# Mutations at the interface of a minibinder with a DUF1249 protein

The target was a DUF1249 domain-containing protein from Xanthomonadales.

Target sequence: MIVTSPMARWQRPSRFSWLMGMYAENYWTLTRLLGPQHLRIGRYRSVGNLGFPLLLEVVERAPFTVEFKLSYALVDAVTGQPDPSAHVRFYLDAKVAEVTACHCGSRIEHALGRDANVAEVLSHRLRMNAFLGKWLSYLEDCGHSRFGLHAEAD

Starting minibinder sequence: MNEKVKELFKKIIKRYKGEDKEDLRKLILKILKALYKNADDDEYSEEFDEIGLIVLELYREFKKYKRR

The two are predicted to dock like this:
Amino acid sequence: MIVTSPMARWQRPSRFSWLMGMYAENYWTLTRLLGPQHLRIGRYRSVGNLGFPLLLEVVERAPFTVEFKLSYALVDAVTGQPDPSAHVRFYLDAKVAEVTACHCGSRIEHALGRDANVAEVLSHRLRMNAFLGKWLSYLEDCGHSRFGLHAEAD
Amino acid sequence: MNEKVKELFKKIIKRYKGEDKEDLRKLILKILKALYKNADDDEYSEEFDEIGLIVLELYREFKKYKRR
């Protein structure tokens, strides 16, 4: 629903509000689909019904934060790097999740300039976190779930 | 922007006396939640986005700070 408003309200909707909403949605989806709040530090694998195996590596835990990487098990034969991949910070107290980095220059993100203004920073983060949301939906369609996540030895 | 926010966060932490870092974390989180819950109650502006981003970055930088 698009809200029309007086002249002072012809500006675009708040990017901050969009971003926070996206962070909350990704938190909920991750909680339901993969359950990172319950995982110890280590590597986990999910095969799913379709597509490539998913790797989840919990790299750090703190009292209110879980940090992990998501990637497919397969790597690009040309570059030798996972594609896609995402480093996620999962905030238990704020109930939000954010993509903090793409490993080895994700192709879904353009480099952000050093002098980026507020709107550019927020838009950049919106794109990264929107991709995570779409990827999680695809992973669910492929049959991945926390019930199929298994710890890898070694 | 992120480097300037990191420097601001470090200055706040250095100047913060007498309170537990956990209490500061809770305050920042309360502010962030208030901004998020009330985002559409006020007139949209670039200033709101800037304030929101600053508070978010403070929260993010504090979350890296590990309790011992």
């Amino acid at each position: 629903m698009i809200v029309t408003s007086p002249m002072a309200r012809w500006q675009r909707p708040s990017r901050f509000s969009w971003l926070m909403g996206m962070y909350a949605e990704n938190y909920w989806t991750l909680t339901r689909l993969l359950g990172p709040q319950h995982l110890r530090i280590g590597r986990y694998r999910s095969v799913g019904n379709l597509g490539f195996p998913l790797l989840l590596e919990v790299v750090e835990r703190a009292p209110f934060t879980v940090e992990f990487k998501l990637s497919y098990a397969l790597v690009d034969a040309v570059t030798g790097q996972p594609d896609p991949s995402a480093h996620v910070r999962f905030y238990l107290d704020a109930k939000v999740a954010e993509v903090t980095a793409c490993h080895c220059g994700s192709r879904i993100e353009h480099a952000l300039g050093r002098d980026a203004n507020v709107a550019e920073v927020l838009s950049h983060r919106l794109r990264m976190n929107a991709f995570l949301g779409k990827w999680l939906s695809y992973l669910e369609d492929c049959g991945h779930s926390r019930f199929g996540l298994h710890a890898e030895a070694d | 922007m992120n480097e300037k926010v990191k420097e601001l966060f470090k200055k706040i932490i250095k100047r913060y006396k007498g309170e537990d870092k956990e209490d500061l974390r809770k305050l920042i989180l309360k502010i962030l939640k208030a901004l998020y819950k009330n985002a559409d109650d006020d007139e949209y502006s670039e200033e709101f986005d800037e304030i929101g981003l600053i508070v978010l970055e403070l929260y993010r930088e504090f979350k890296k700070y590990k309790r011992r």

All structures and binding outcomes described here were predicted by computation, and none was measured.

## 1. E to R at position 50

The design carrying E to R at position 50 was predicted to bind about as tightly as the starting binder, which was retained. Both side chains, on binder helix 3, lay against target V118. Neither formed a salt bridge with the target, which may explain why reversing the charge mattered so little.

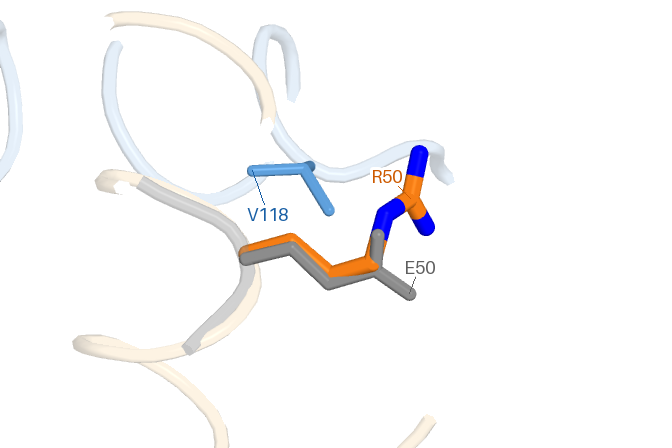
E to R at position 50 beside target V118, with the old side chain in gray, the new one in orange and the target in blue. Throughout, dashed lines are the polar contacts of just the one model drawn; the description keeps to bonds found in a majority of the models.

## 2. E to D at position 22

With E to D at position 22, the modelled hold on the target was neither firmer nor looser, and the mutation was set aside. This helix 2 residue only grazed target F64 in either form, so shortening the acidic side chain probably had little to disturb.

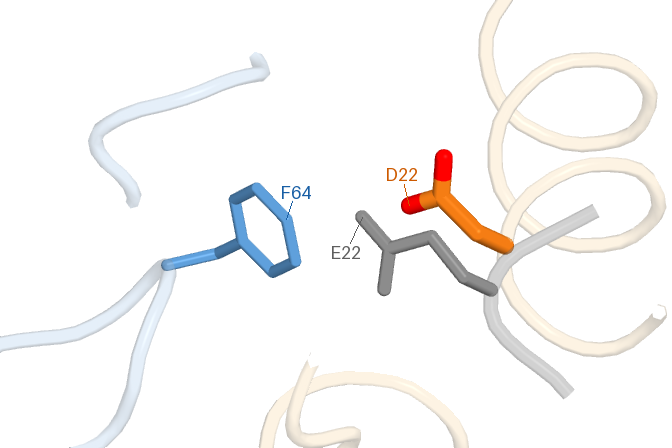
E to D at position 22, shown with target F64.

## 3. Y to D at position 36

With Y to D at position 36 in place, the binder was predicted to match the starting design, which remained the best design so far. The tyrosine, on helix 2, covered target M20 and G21, whereas aspartate reached only M20. The tyrosine ring apparently offered little net advantage on this target helix.

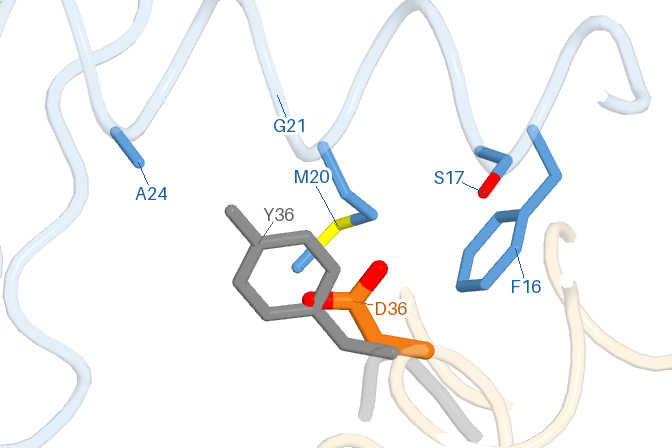
Y to D at position 36, with target F16, S17, M20, G21 and A24.

## 4. A to S at position 39 and E to D at position 57

For A to S at position 39 combined with E to D at position 57, the computed verdict was an improved binder, and both mutations were carried forward. In the loop after helix 2, the serine hydroxyl turned a packing contact with target S17 into a hydrogen bond. On helix 3, the shorter acid preserved the salt bridge to target R125. The hydrogen bond was a plausible source of the gain, but neither mutation was tested alone.

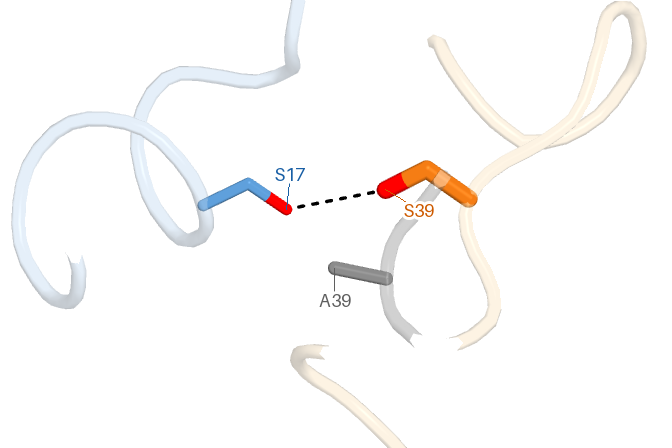
A to S at position 39, shown with target S17.

## 5. K to E at position 66

With K to E at position 66, predictions suggested that the binder might well bind more avidly, and this became the best design so far. The lysine, near the binder's C terminus, had merely brushed target A62. Glutamate settled against target P63 and F64 and formed hydrogen bonds to the F64 backbone and to T65, while binder R67 gained a salt bridge with target E60. Anchoring the tail presumably outweighed placing an acid near target D93.

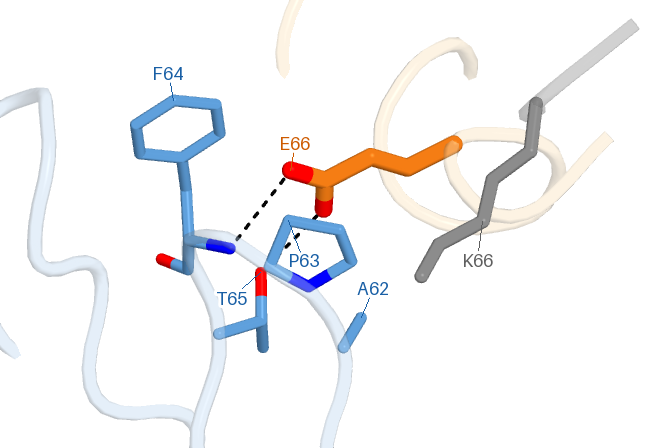
K to E at position 66, with target A62, P63, F64 and T65.

## 6. L to W at position 35 and Y to W at position 59

The design combining L to W at position 35 and Y to W at position 59 was predicted to bind far less tightly than the best design so far and was discarded. Binder W35 touched target F16, as leucine had. Binder W59 still lay against target Y91 and A94 but lacked the tyrosine's hydrogen bond to D93, and binder D49 lost its contacts with target R15. The bulkier rings may have unsettled the fit, although their separate effects were unresolved.

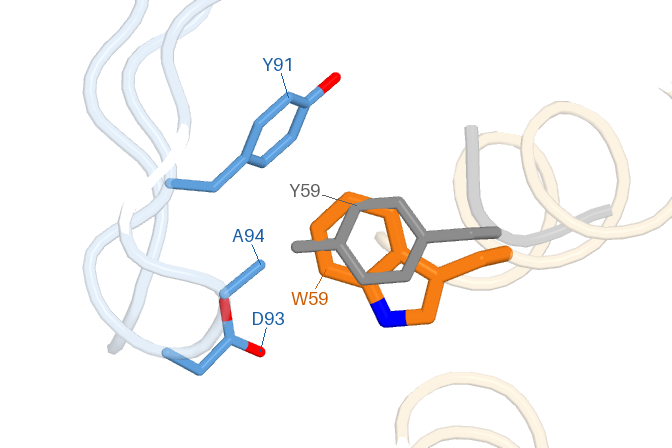
Y to W at position 59, with target Y91, D93 and A94.

## 7. L to F at position 32 and Y to Q at position 44

L to F at position 32 together with Y to Q at position 44 gave a looser predicted hold, and neither was kept. On helix 2, phenylalanine retained target M20 but exchanged the leucine's contact with F16 for one with A94. In the binder loop, glutamine gave up target S14, instead touching P13 and hydrogen bonding to the R12 backbone. Reduced hydrophobic cover of target F16 was one possible cause, but either mutation could have been responsible.

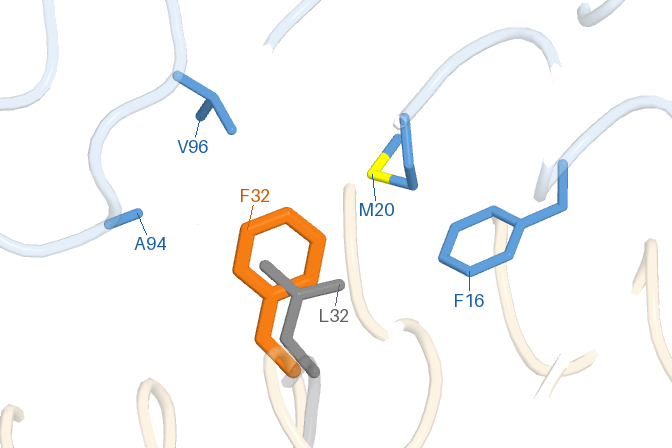
L to F at position 32, with target F16, M20, A94 and V96.

## 8. K to N at position 63

With K to N at position 63 in place, the binder was predicted to underperform the best design so far, so lysine stayed. Asparagine, late in helix 3, still touched target Y91 but could not replace the salt bridge to D93. Binder R67 also lost its pairing with target E60. A long, positive side chain appeared better suited to these acidic surroundings.

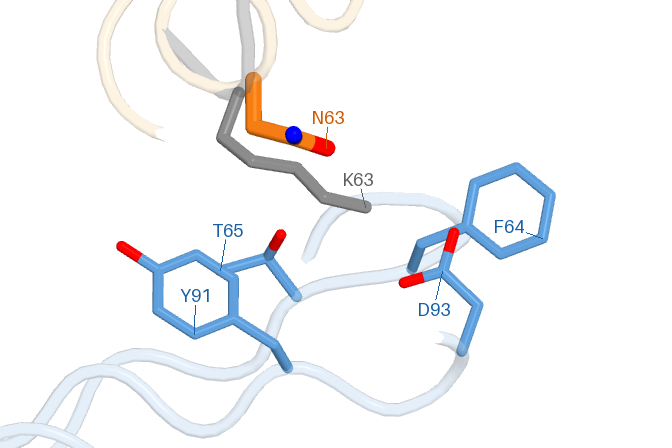
K to N at position 63, with target F64, T65, Y91 and D93.

## 9. L to Q at position 56

For L to Q at position 56, the computed verdict was an impaired binder, and the mutation was dropped. Glutamine, on helix 3, kept the leucine's contact with target Y23 and added hydrogen bonds to Y23 and R125. However, packing was lost between binder L35 and target F16, and between binder R60 and target E98. The new bonds probably did not repay these losses and the cost of removing an amide from water.

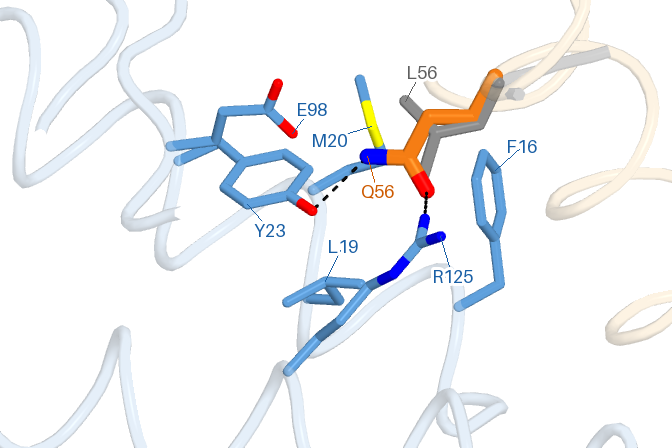
L to Q at position 56, with target F16, L19, M20, Y23, E98 and R125.

## 10. Y to W at position 36

With Y to W at position 36, the models indicated that the binder might well bind more avidly, and tryptophan was carried forward. It kept the contacts with target M20 and G21 and extended to F16 and A24. Elsewhere, binder S39 gained contact with target F16, and binder K63 switched its salt bridge from target D93 to E60. Although tyrosine had been no better than aspartate, the larger indole seemingly covered enough of this nonpolar helix face to make a difference.

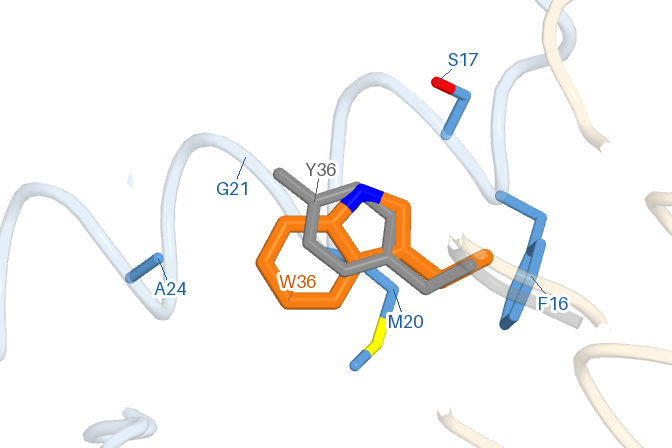
Y to W at position 36, with target F16, S17, M20, G21 and A24.

## 11. W to N at position 36

The design with W to N at position 36 was predicted to bind less tightly than the best design so far, so tryptophan remained. Like aspartate earlier, asparagine touched only target M20, giving up F16, G21 and A24. This supported the inference that tryptophan's advantage lay in its reach along the helix.

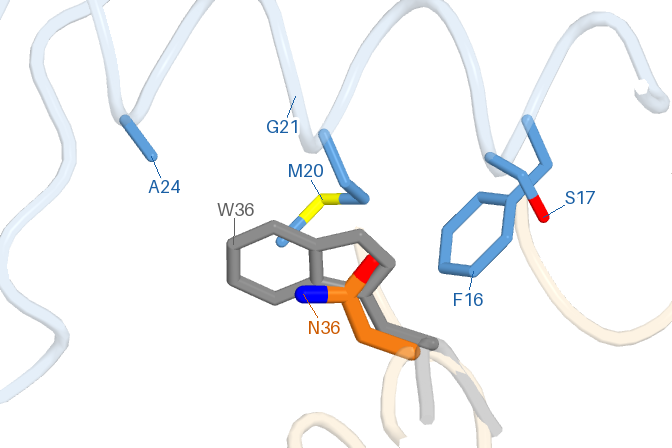
W to N at position 36, with target F16, S17, M20, G21 and A24.

## 12. E to L at position 50 and R to E at position 60

E to L at position 50 with R to E at position 60 loosened the modelled hold on the target, and the pair was rejected. Leucine made fuller contact with target V118. At binder position 60, glutamate gained a salt bridge to target R125 but replaced the arginine's attraction to target E98 with an approach of like charges. That repulsion may have contributed, although the charge reversal was not tested alone.

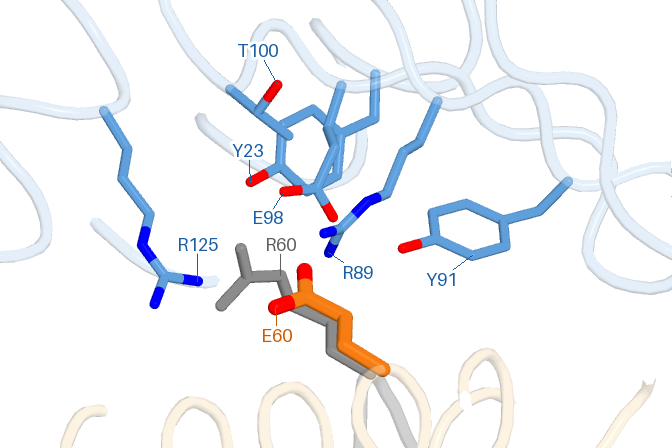
R to E at position 60, with target Y23, R89, Y91, E98, T100 and R125.

## 13. D to G at position 40 and D to R at position 49

With D to G at position 40 and D to R at position 49, the binder was predicted to underperform the best design so far by a wide margin, and both aspartates were retained. Binder loop position 40 hardly reached the target in either form. On helix 3, D49 had accepted hydrogen bonds from the backbone of target R15 and F16, whereas arginine kept only the contact with L122. An acid suits the exposed backbone amides at the start of a helix, so its removal was probably costly, though glycine may also have loosened the binder loop.

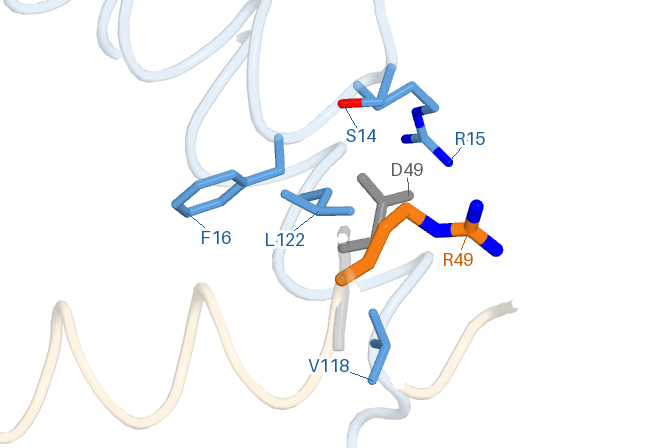
D to R at position 49, with target S14, R15, F16, V118 and L122.

## 14. W to M at position 36 and R to Y at position 60

For W to M at position 36 with R to Y at position 60, the computed verdict was a severely impaired binder, which was not pursued. Methionine touched target M20 and V96 but relinquished F16, G21 and A24. Tyrosine hydrogen bonded to target E67 and lay against R89 and Y91, at the expense of the salt bridge to E98. Binder S39 also lost its hydrogen bond to target S17. The decline could not be assigned to either mutation alone.

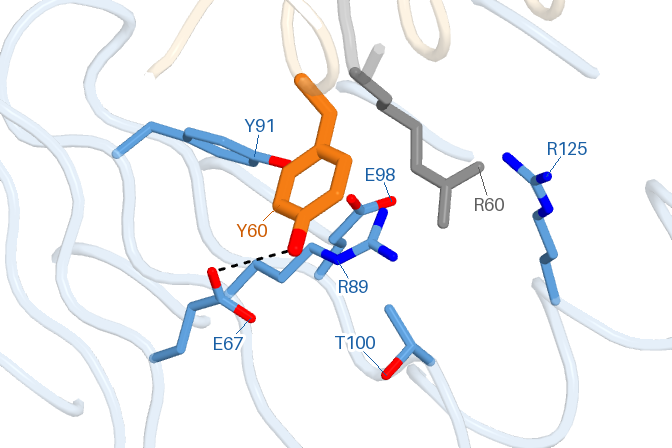
R to Y at position 60, with target E67, R89, Y91, E98, T100 and R125.

## 15. Y to V at position 59

With Y to V at position 59, predictions suggested that the binder might well bind far less avidly, and tyrosine was kept. From helix 3, its ring had spanned target Y91, D93 and A94, with a hydrogen bond to D93. Valine reached only target Y91. Both ring and hydroxyl probably mattered, consistent with the earlier design in which tryptophan lacked the same bond.

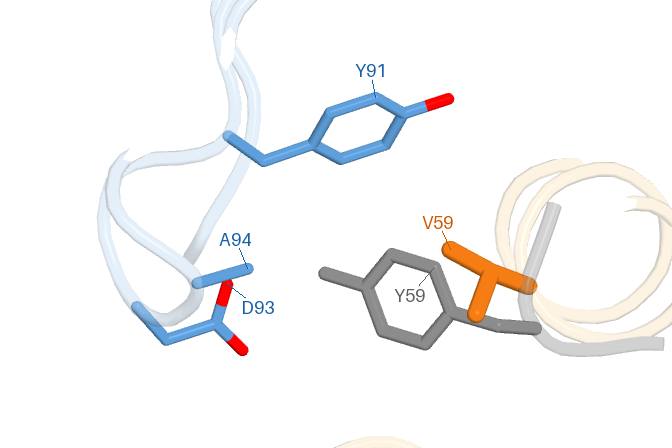
Y to V at position 59, with target Y91, D93 and A94.

## 16. K to I at position 63

Judged against the best design so far, K to I at position 63 gave a looser predicted hold and was not adopted. In this background, lysine formed salt bridges with target E60 and E67, whereas isoleucine simply rested against target T65 and Y91. As with asparagine, losing the positive charge was the likely cost, even though the lysine's acidic partners differed.

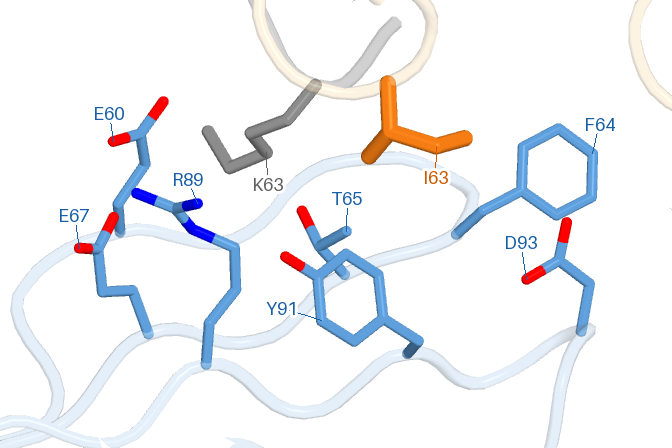
K to I at position 63, with target E60, F64, T65, E67, R89, Y91 and D93.

## 17. F to Y at position 48

With F to Y at position 48 in place, the binder was predicted to outperform the best design so far, and the mutation was kept. Both rings, on helix 3, only skimmed target S14 and F16, so the local contacts did not explain the gain. Farther away, binder K63 returned to target Y91 and D93, and binder E66 regained contact with target P63.

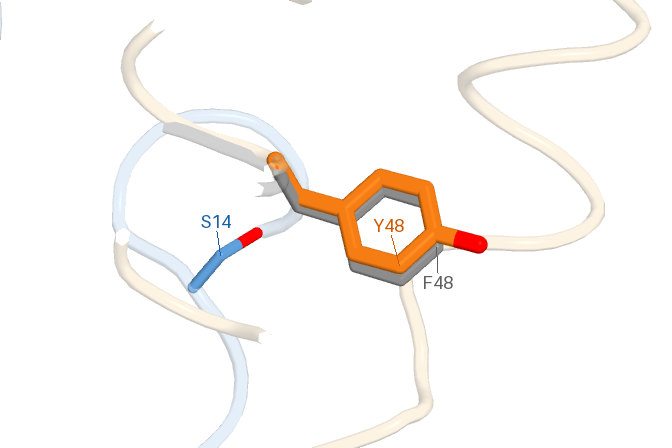
F to Y at position 48, shown with target S14.

## The resulting binder and the target's preferences

Design 17 was the best overall, with a confidently modelled interface and far better predicted binding than the start. It carried Y to W at position 36, A to S at position 39, F to Y at position 48, E to D at position 57 and K to E at position 66.

Final sequence: MNEKVKELFKKIIKRYKGEDKEDLRKLILKILKALWKNSDDDEYSEEYDEIGLIVLDLYREFKKYERR

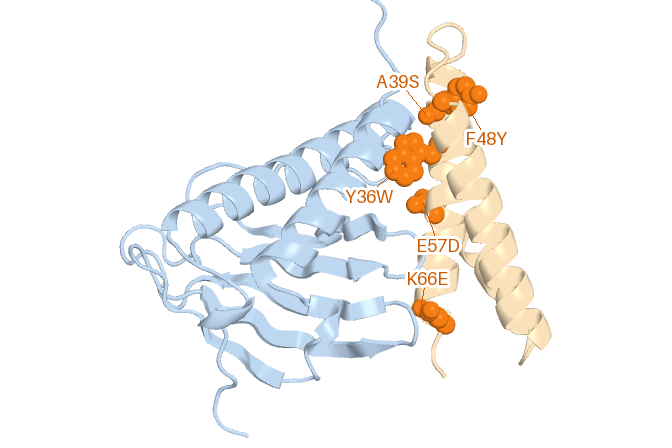
The whole final complex, with the target in pale blue, the binder in pale orange and the side chains that differ from the start as orange spheres.

The predictions favored hydrophobic cover of the target helix bearing F16, M20, Y23 and A24, provided by tryptophan at binder position 36 and leucine at 56, alongside leucines at 32 and 35. Around target Y91 and D93, they favored tyrosine at binder position 59 and a positive side chain at 63, while glutamate at 66 tied the binder's tail to target F64 and T65. Tyrosine at binder position 48 was preferred for reasons that remained unclear.

Less directly, paired mutations supported binder D49 against the backbone of target R15 and F16, binder R60 opposite target E98, and binder S39 and D57 facing target S17 and R125, respectively. Binder positions 22 and 50 tolerated the single mutations tried. The predictions argued against trading the binder's W36 for a small polar residue, placing an amide at 56, shrinking Y59 or neutralizing K63, and disfavored every design that replaced its D49 or R60.